# Reading a nanobody interface on the protease Prp

A binder that covers a polar group on its target displaces water, and generally has to offer a hydrogen bond in return. This site posed that problem alongside the need for a snug hydrophobic fit: it combined a helix bearing both greasy and polar side chains, an acidic loop and a neighboring strand. The target was the ribosomal processing cysteine protease Prp from unclassified Oscillospiraceae (possibly a single domain of it), and the binder was a 114-residue nanobody. All structures and binding effects here were predicted by computer, not measured in a laboratory.

Target sequence: MIRATVYRRTADQSFKGLRILGHAGYEQYGKDIVCAGVSALVVNLVNAIEQLTDDPIVVQTDEAQGLIEFKFCRQAGHDATLLMQACIMGLEAIQQEHSDYIRLLFKEV

Starting nanobody: QVQLVESGGGLVQAEGSLRLSCLVSGDIEGYQNMGWYRQAPGKQREFVARITVLGLTLYADSVRGRFTISKDNSKKTLYLQMGSLQPEDTAVYYCRLRGVDDYWGQGTQVTVSS

Predicted starting complex, target first:
């Protein structure tokens, strides 16, 4: 089971970050289409924020745990928010088709 | 406090090569783009190359194919391998780390003679 957590600020519901943790629970290494799809979306999100926006983030990874986590250092601007929304849309689509392998959660902090 | 120290600059003949290094020291609360910028006399500082936390590289058109950015996280060091150097590459080269705060090094001079 992959756990995807979207962090939001309580005060204004703006995005604070994203955490992906775990594995889909089937064959590892190139045969798990859910894990590959989630990773591609999140890796692209992190890279796009860094290359296309001026919003600083802190990134943590742990390959053994299937962890990718990032948090905005300051409130995200318009472009980073749009990139977050696009990634969340993709994660929701994967969950709709593969609900046994991914769970998308929202957490206010 | 974060400090960036560039090294590896110098004088080189056209078509020559140099490798720049940037050592990062101090506590890093946030980590994001590491990159190289350059400034020629009388010009604005311009982008040369960037590398993301996850390893994606980006280059200015003027250096693509000639320069290679890389990093060694265990040594906290950013590199710029510069090949096929031309007089137009003459500049002070700056290392940049953007995280919670925006950090710049003091710069290293690269001079390419014809």
């Amino acid at each position: 089971m992959i756990r995807a957590t979207v962090y939001r600020r309580t005060a204004d519901q703006s995005f604070k970050g994203l955490r992906i943790l775990g594995h889909a629970g089937y064959e590892q290494y190139g045969k798990d289409i859910v894990c590959a799809g989630v990773s591609a979306l999140v890796v692209n999100l992190v890279n796009a924020i860094e290359q296309l926006t001026d919003d600083p983030i802190v990134v943590q990874t742990d390959e053994a745990q299937g962890l990718i986590e990032f948090k905005f250092c300051r409130q995200a601007g318009h472009d980073a928010t749009l990139l977050m929304q696009a990634c969340i849309m993709g994660l929701e689509a994967i969950q709709q088709e593969h609900s046994d392998y991914i769970r998308l959660l929202f957490k206010e902090v | 406090q974060v400090q960036l120290v560039e090294s590896g600059g110098g004088l080189v003949q056209a078509e020559g090569s140099l490798r720049l290094s940037c050592l990062v020291s101090g506590d890093i609360e946030g980590y994001q783009n590491m990159g190289w910028y350059r400034q020629a006399p009388g010009k604005q500082r311009e982008f040369v190359a960037r590398i993301t936390v996850l390893g994606l590289t980006l280059y200015a058109d003027s250096v693509r194919g000639r320069f290679t950015i890389s990093k060694d996280n265990s040594k906290k060091t950013l590199y710029l391998q510069m090949g096929s150097l031309q007089p137009e590459d003459t500049a002070v080269y700056y290392c940049r780390l953007r995280g919670v705060d925006d950090y710049w090094g003091q710069g290293t001079q690269v001079t390419v003679s014809s």

Numbering runs sequentially along each chain rather than following an antibody scheme, and residues are the binder's unless marked as the target's. At the start, the binder's CDR2 loop lay against the target helix, with CDR1 near the strand and CDR3 by the target's loops. Each variant was built on the best design so far, called the parent.

## 1. Val53Leu + Leu54Gly

When Val53Leu + Leu54Gly was applied, predicted binding weakened sharply. In the parent's CDR2, Val53 rested against target Glu50 and Val59, while Leu54 covered target Val43 and Val46. The variant could not be placed reliably. Crowding at 53 or the loss of hydrophobic cover at 54 could have been responsible.

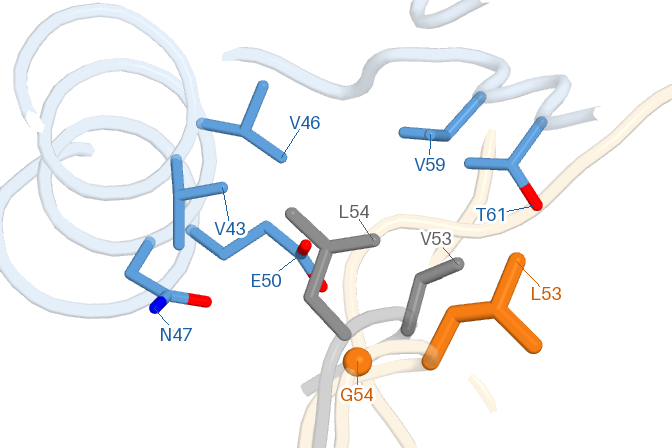
Val53Leu + Leu54Gly laid onto the parent's pose near target Val43, Val46, Glu50 and Val59, with old side chains gray, new ones orange and target residues blue. The close-ups each come from a single predicted structure, whose polar contacts are dashed; some don't hold up in repeat predictions, and the text doesn't count them.

## 2. Arg50Gly + Thr52Ser

I'd call Arg50Gly + Thr52Ser a heavy loser for predicted binding. Arg50 had hydrogen-bonded to target Gln51, and Thr52 to target Asn47 while also touching target Glu50 and Gln51. No dependable pose emerged. Shrinking both CDR2 side chains probably left the helix poorly supported, though their shares could not be separated.

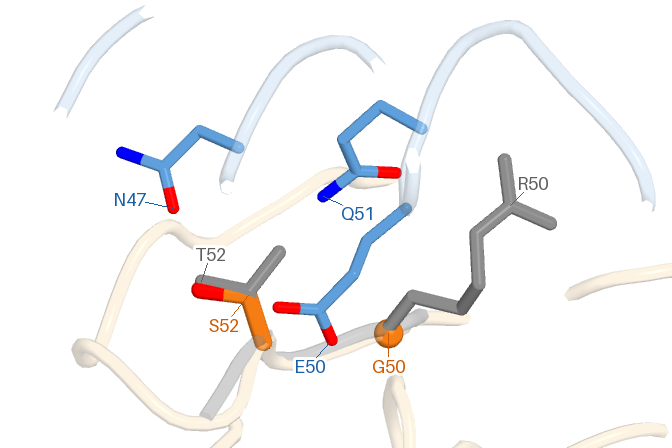
Arg50Gly + Thr52Ser laid onto the parent's pose beside target Asn47, Glu50 and Gln51.

## 3. Arg98Ala

In the Arg98Ala variant, the modelled association was weaker than in the parent. Arg98 in CDR3 had leaned on target Asp54 and hydrogen-bonded to its backbone. Alanine has neither that reach nor a side-chain donor, which may explain why the binder's placement became uncertain.

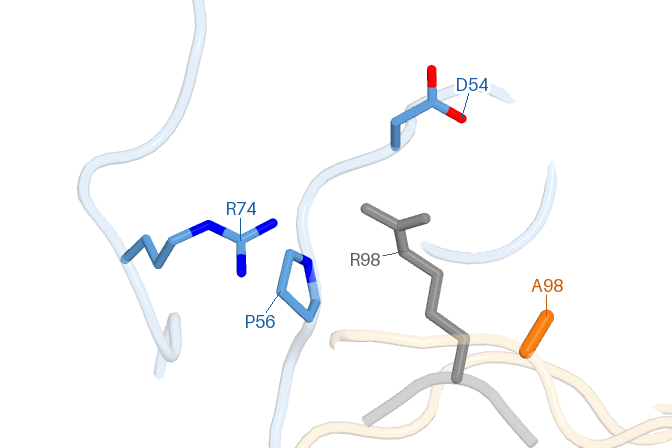
Arg98Ala with target Asp54, Pro56 and Arg74.

## 4. Tyr31Asn + Val53Ser

The binder with Tyr31Asn + Val53Ser was predicted to outbind the parent, and took its place. Tyr31 in CDR1 had only grazed the target strand. Asn31 made a backbone-to-backbone hydrogen bond with target Val59 and also bonded to target Thr61. Ser53 kept valine's backbone hydrogen bond to target Glu50 and its contact with target Val59, and added a side-chain bond to that glutamate. Either substitution, or both, could have supplied the gain.

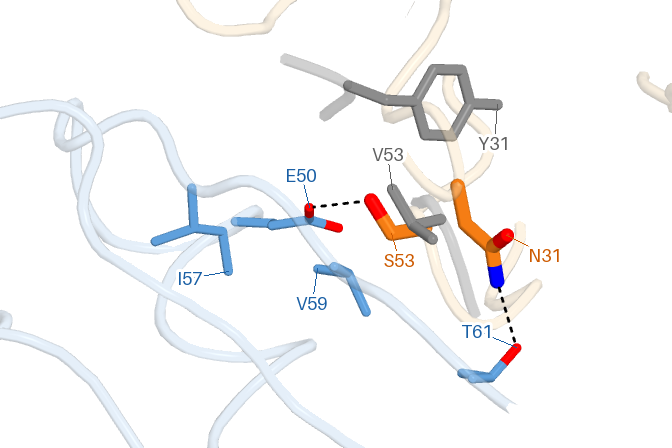
Tyr31Asn + Val53Ser with target Glu50, Ile57, Val59 and Thr61.

## 5. Ser53Ala

Relative to the parent, Ser53Ala weakened the computed association. Alanine preserved the backbone hydrogen bond to target Glu50 and the contact with target Val59, but lost the side-chain bond. Since the two residues differ only by a hydroxyl, that group appeared to be contributing.

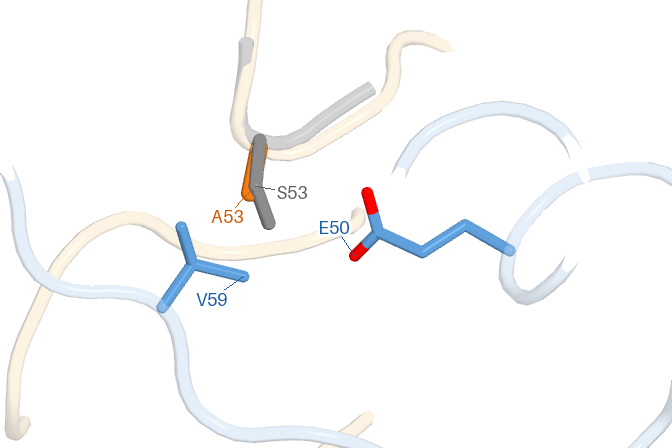
Ser53Ala with target Glu50 and Val59.

## 6. Gly30Ser

With Gly30Ser, predicted binding came out weaker than for the parent. Gly30 had brushed target residues 58 to 60, whereas serine made no lasting contact, and neighboring Asn31 lost its backbone pairing with target Val59. Glycine tolerates backbone angles that other residues resist, and CDR1 may have needed that freedom to meet the strand.

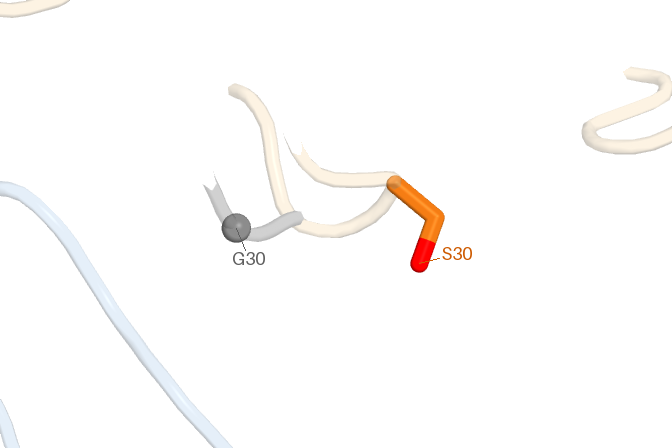
Gly30Ser with the parent laid onto the variant's pose, and no target residue close enough to be drawn.

## 7. Arg50Tyr + Leu56Val

Once Arg50Tyr + Leu56Val was introduced, expected binding fell steeply. Arg50 had bonded to target Gln51, and Leu56 had lain against target Asn47; the variant had no trustworthy pose. A rigid ring may have been a poor stand-in for flexible arginine, or valine too short to reach the helix.

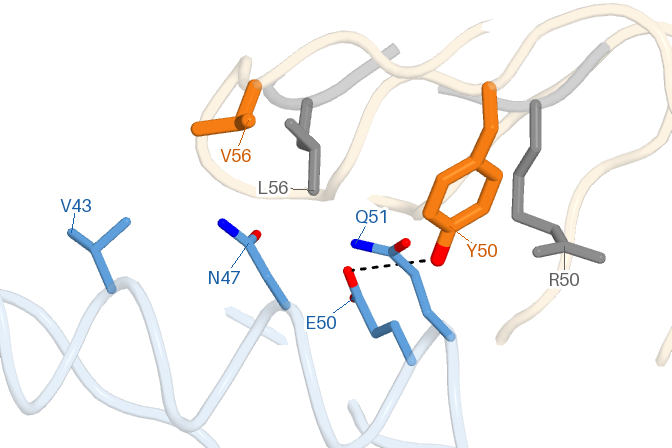
Arg50Tyr + Leu56Val with target Val43, Asn47, Glu50 and Gln51.

## 8. Ser53Val

I'd count Ser53Val as a loss for predicted binding. The restored valine touched target Glu50 and Val59 but could hydrogen-bond only through its backbone. Asn33 gained a bond to target Glu50, while Asn31 lost its bond to target Thr61. This reversal showed that serine was favored here in its own right, at least alongside Asn31.

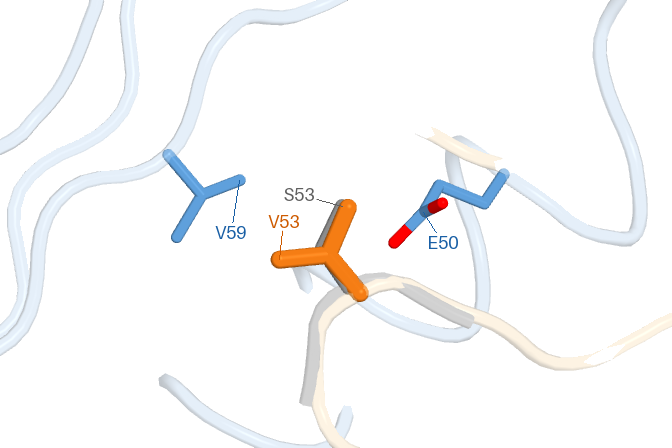
Ser53Val with target Glu50 and Val59.

## 9. Gln32Arg

In the Gln32Arg variant, computed binding was stronger than in the parent, so the substitution was kept. Gln32 in CDR1 had no consistent partner, but Arg32 lay against target Val58, plausibly using its long hydrocarbon stem. Asn31 settled against target Val59 while losing its bond to target Thr61. Asn33 bonded to the backbone of target Glu50, and Arg98 reached target Pro56.

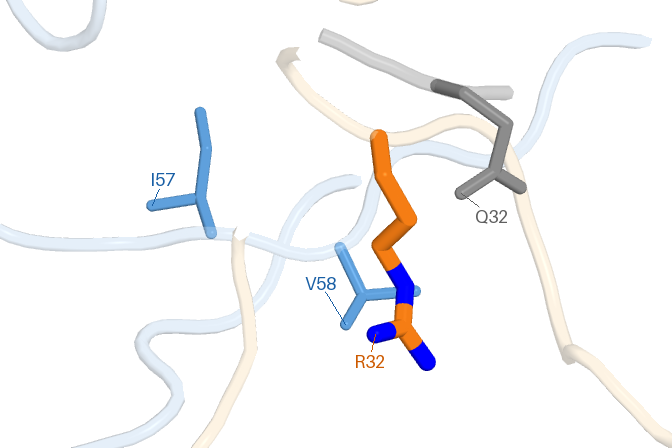
Gln32Arg with target Ile57 and Val58.

## 10. Asn33Leu + Asp102Pro

The binder with Asn33Leu + Asp102Pro was predicted to outperform the parent, and both substitutions were carried forward. Like asparagine, Leu33 in CDR1 contacted target Glu50, though its hydrogen bond now came from its own backbone. Position 102 in CDR3 had no stable target contact before or after.

Elsewhere, Arg50 gained packing and a backbone partner at target Gln51, while Asn31 lost some packing with target Val59. Arg98 switched its hydrogen bond from the backbone of target Asp54 to that of target Glu50, and no longer sat near the like charge of target Arg74. These shifts may have helped, but neither substitution could be credited alone.

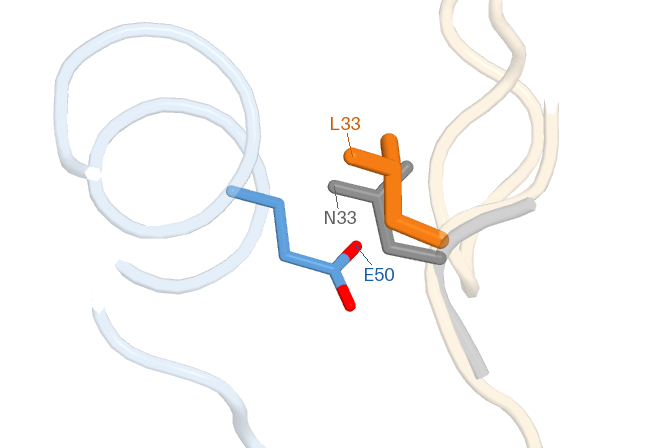
Asn33Leu with target Glu50.

## 11. Leu33Val + Leu58Trp

Compared with the parent, Leu33Val + Leu58Trp loosened the predicted association. Val33 still touched target Glu50 but lacked leucine's backbone hydrogen bond. Trp58 in CDR2 met target Gln51, as leucine had, while Arg50 lost its bond to that residue's backbone. Either the shorter valine or the bulkier tryptophan might have disturbed the fit.

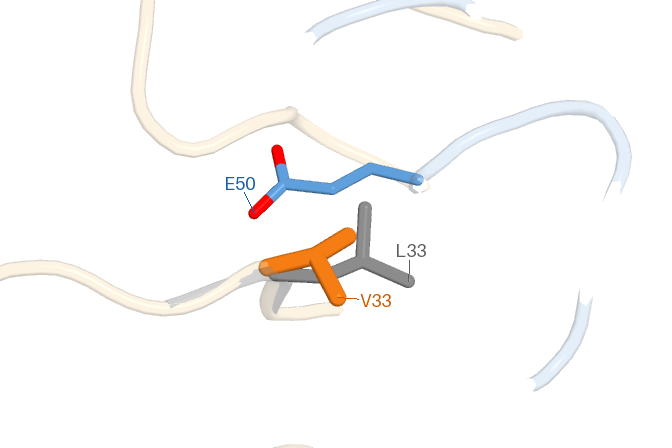
Leu33Val with target Glu50.

## 12. Gly99Ala

With Gly99Ala, modelled binding came out stronger, and this variant became the parent. Both residues only skimmed target Pro56, although Thr52 gained packing against target Asn47. The local contacts did not explain the gain; alanine may have steadied CDR3.

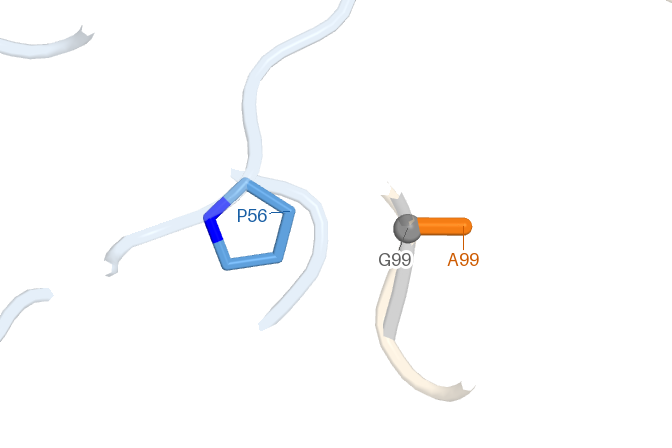
Gly99Ala with target Pro56.

## 13. Ser53Gln

When Ser53Gln was applied, predicted binding weakened greatly. Glutamine kept serine's interactions and added hydrogen bonds to the backbone of target Ile57 and Val59. Leu54 and Val100 also gained contacts. However, Asn31 lost its pairing with target Val59, Leu33 its backbone bond to target Glu50, and Arg50 its packing on target Gln51. The longer side chain seemed to win local contacts by displacing its neighbors.

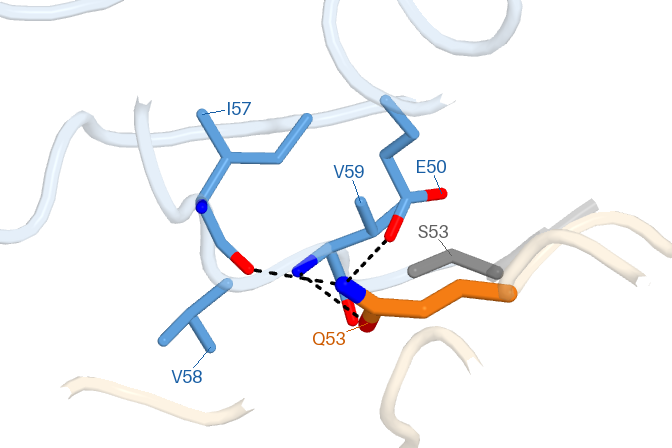
Ser53Gln with target Glu50, Ile57, Val58 and Val59.

## 14. Asn31Thr + Ser53Asp

I'd call Asn31Thr + Ser53Asp a major setback for predicted binding. Asn31 had paired with target Val59 and Ser53 had bonded to target Glu50, but the variant yielded no reliable pose. Aspartate may have repelled the glutamate, or threonine's branching may have strained CDR1.

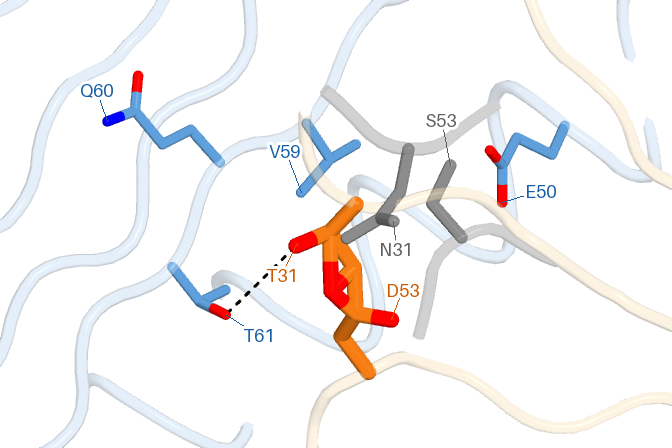
Asn31Thr + Ser53Asp with target Glu50, Val59, Gln60 and Thr61.

## 15. Leu56Ile

In the Leu56Ile variant, expected binding was weaker than in the parent. Isoleucine still touched target Asn47 but lost leucine's backbone hydrogen bond to target Gln51. Arg50, Thr52 and Leu58 all lost packing against the helix. Branching next to the backbone, a feature of the earlier Val56 too, probably shifted CDR2.

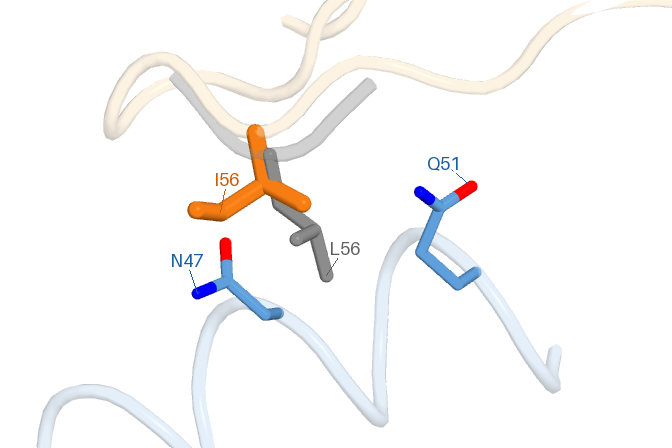
Leu56Ile with target Asn47 and Gln51.

## 16. Asn31Val + Arg32Gln

The binder with Asn31Val + Arg32Gln fell far short of the parent in predicted binding. Val31 kept the backbone pairing with target Val59 but not the packing, and Gln32 only grazed target Val58, where arginine had rested. Leu33 and Arg50 lost bonds to the helix, though Val100 gained one to target Arg74. Undoing Gln32Arg likely contributed, but valine's share remained unknown.

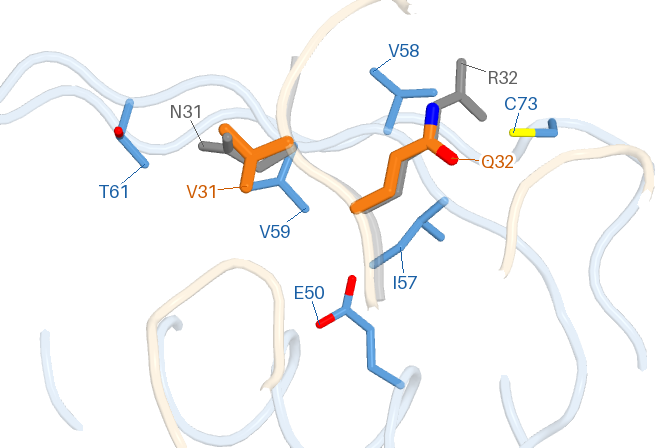
Asn31Val + Arg32Gln with target Glu50, Ile57, Val58, Val59, Thr61 and Cys73.

## 17. Ser53Asp

Relative to the parent, Ser53Asp severely weakened the computed association. Serine's hydroxyl had bonded to target Glu50; with a carboxylate there, no credible pose remained, consistent with charge repulsion. Aspartate alone could therefore account for variant 14, leaving Thr31 unjudged.

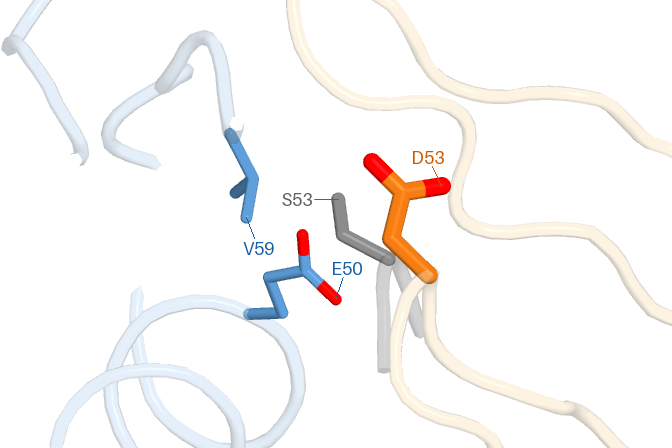
Ser53Asp with target Glu50 and Val59.

## The best design

Variant 12 was the best overall, carrying Tyr31Asn + Gln32Arg + Asn33Leu + Val53Ser + Gly99Ala + Asp102Pro. It was predicted to bind far better than the starting nanobody, with a confidently modelled interface.

Final sequence: QVQLVESGGGLVQAEGSLRLSCLVSGDIEGNRLMGWYRQAPGKQREFVARITSLGLTLYADSVRGRFTISKDNSKKTLYLQMGSLQPEDTAVYYCRLRAVDPYWGQGTQVTVSS

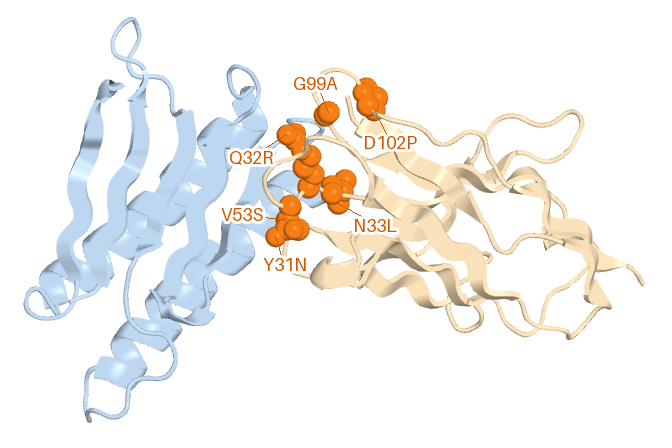
The whole final complex, with the target pale blue, the binder pale orange and side chains that differ from the start as orange spheres.

## What this target wants from a binder

The predictions favored a small, neutral hydrogen-bond donor at binder position 53, facing target Glu50. Serine did better than alanine or valine, and much better than long glutamine or acidic aspartate.

Along the target strand, they favored Gly30, Asn31 pairing with the backbone of target Val59, and the long Arg32 against target Val58. On the helix, the best design used Arg50 and Thr52 to bond to target Gln51 and Asn47, and Leu54 to cover target Val43 and Val46. Leucines at 33, 56 and 58 completed the packing. Of these helix contacts, only Leu56 was tested alone, so the others were less certain preferences.

In CDR3, the predictions favored Arg98, whose long side chain reached the backbone of target Glu50 and Thr53, and alanine over glycine at 99. Val100 touched target Cys73 but was never varied, and Pro102 was never tested alone.

The changes to avoid, on this computed evidence, were negative charge beside target Glu50, branching next to the backbone at 56, truncating Arg98, and added contacts that came at the cost of backbone hydrogen bonds to the strand and helix.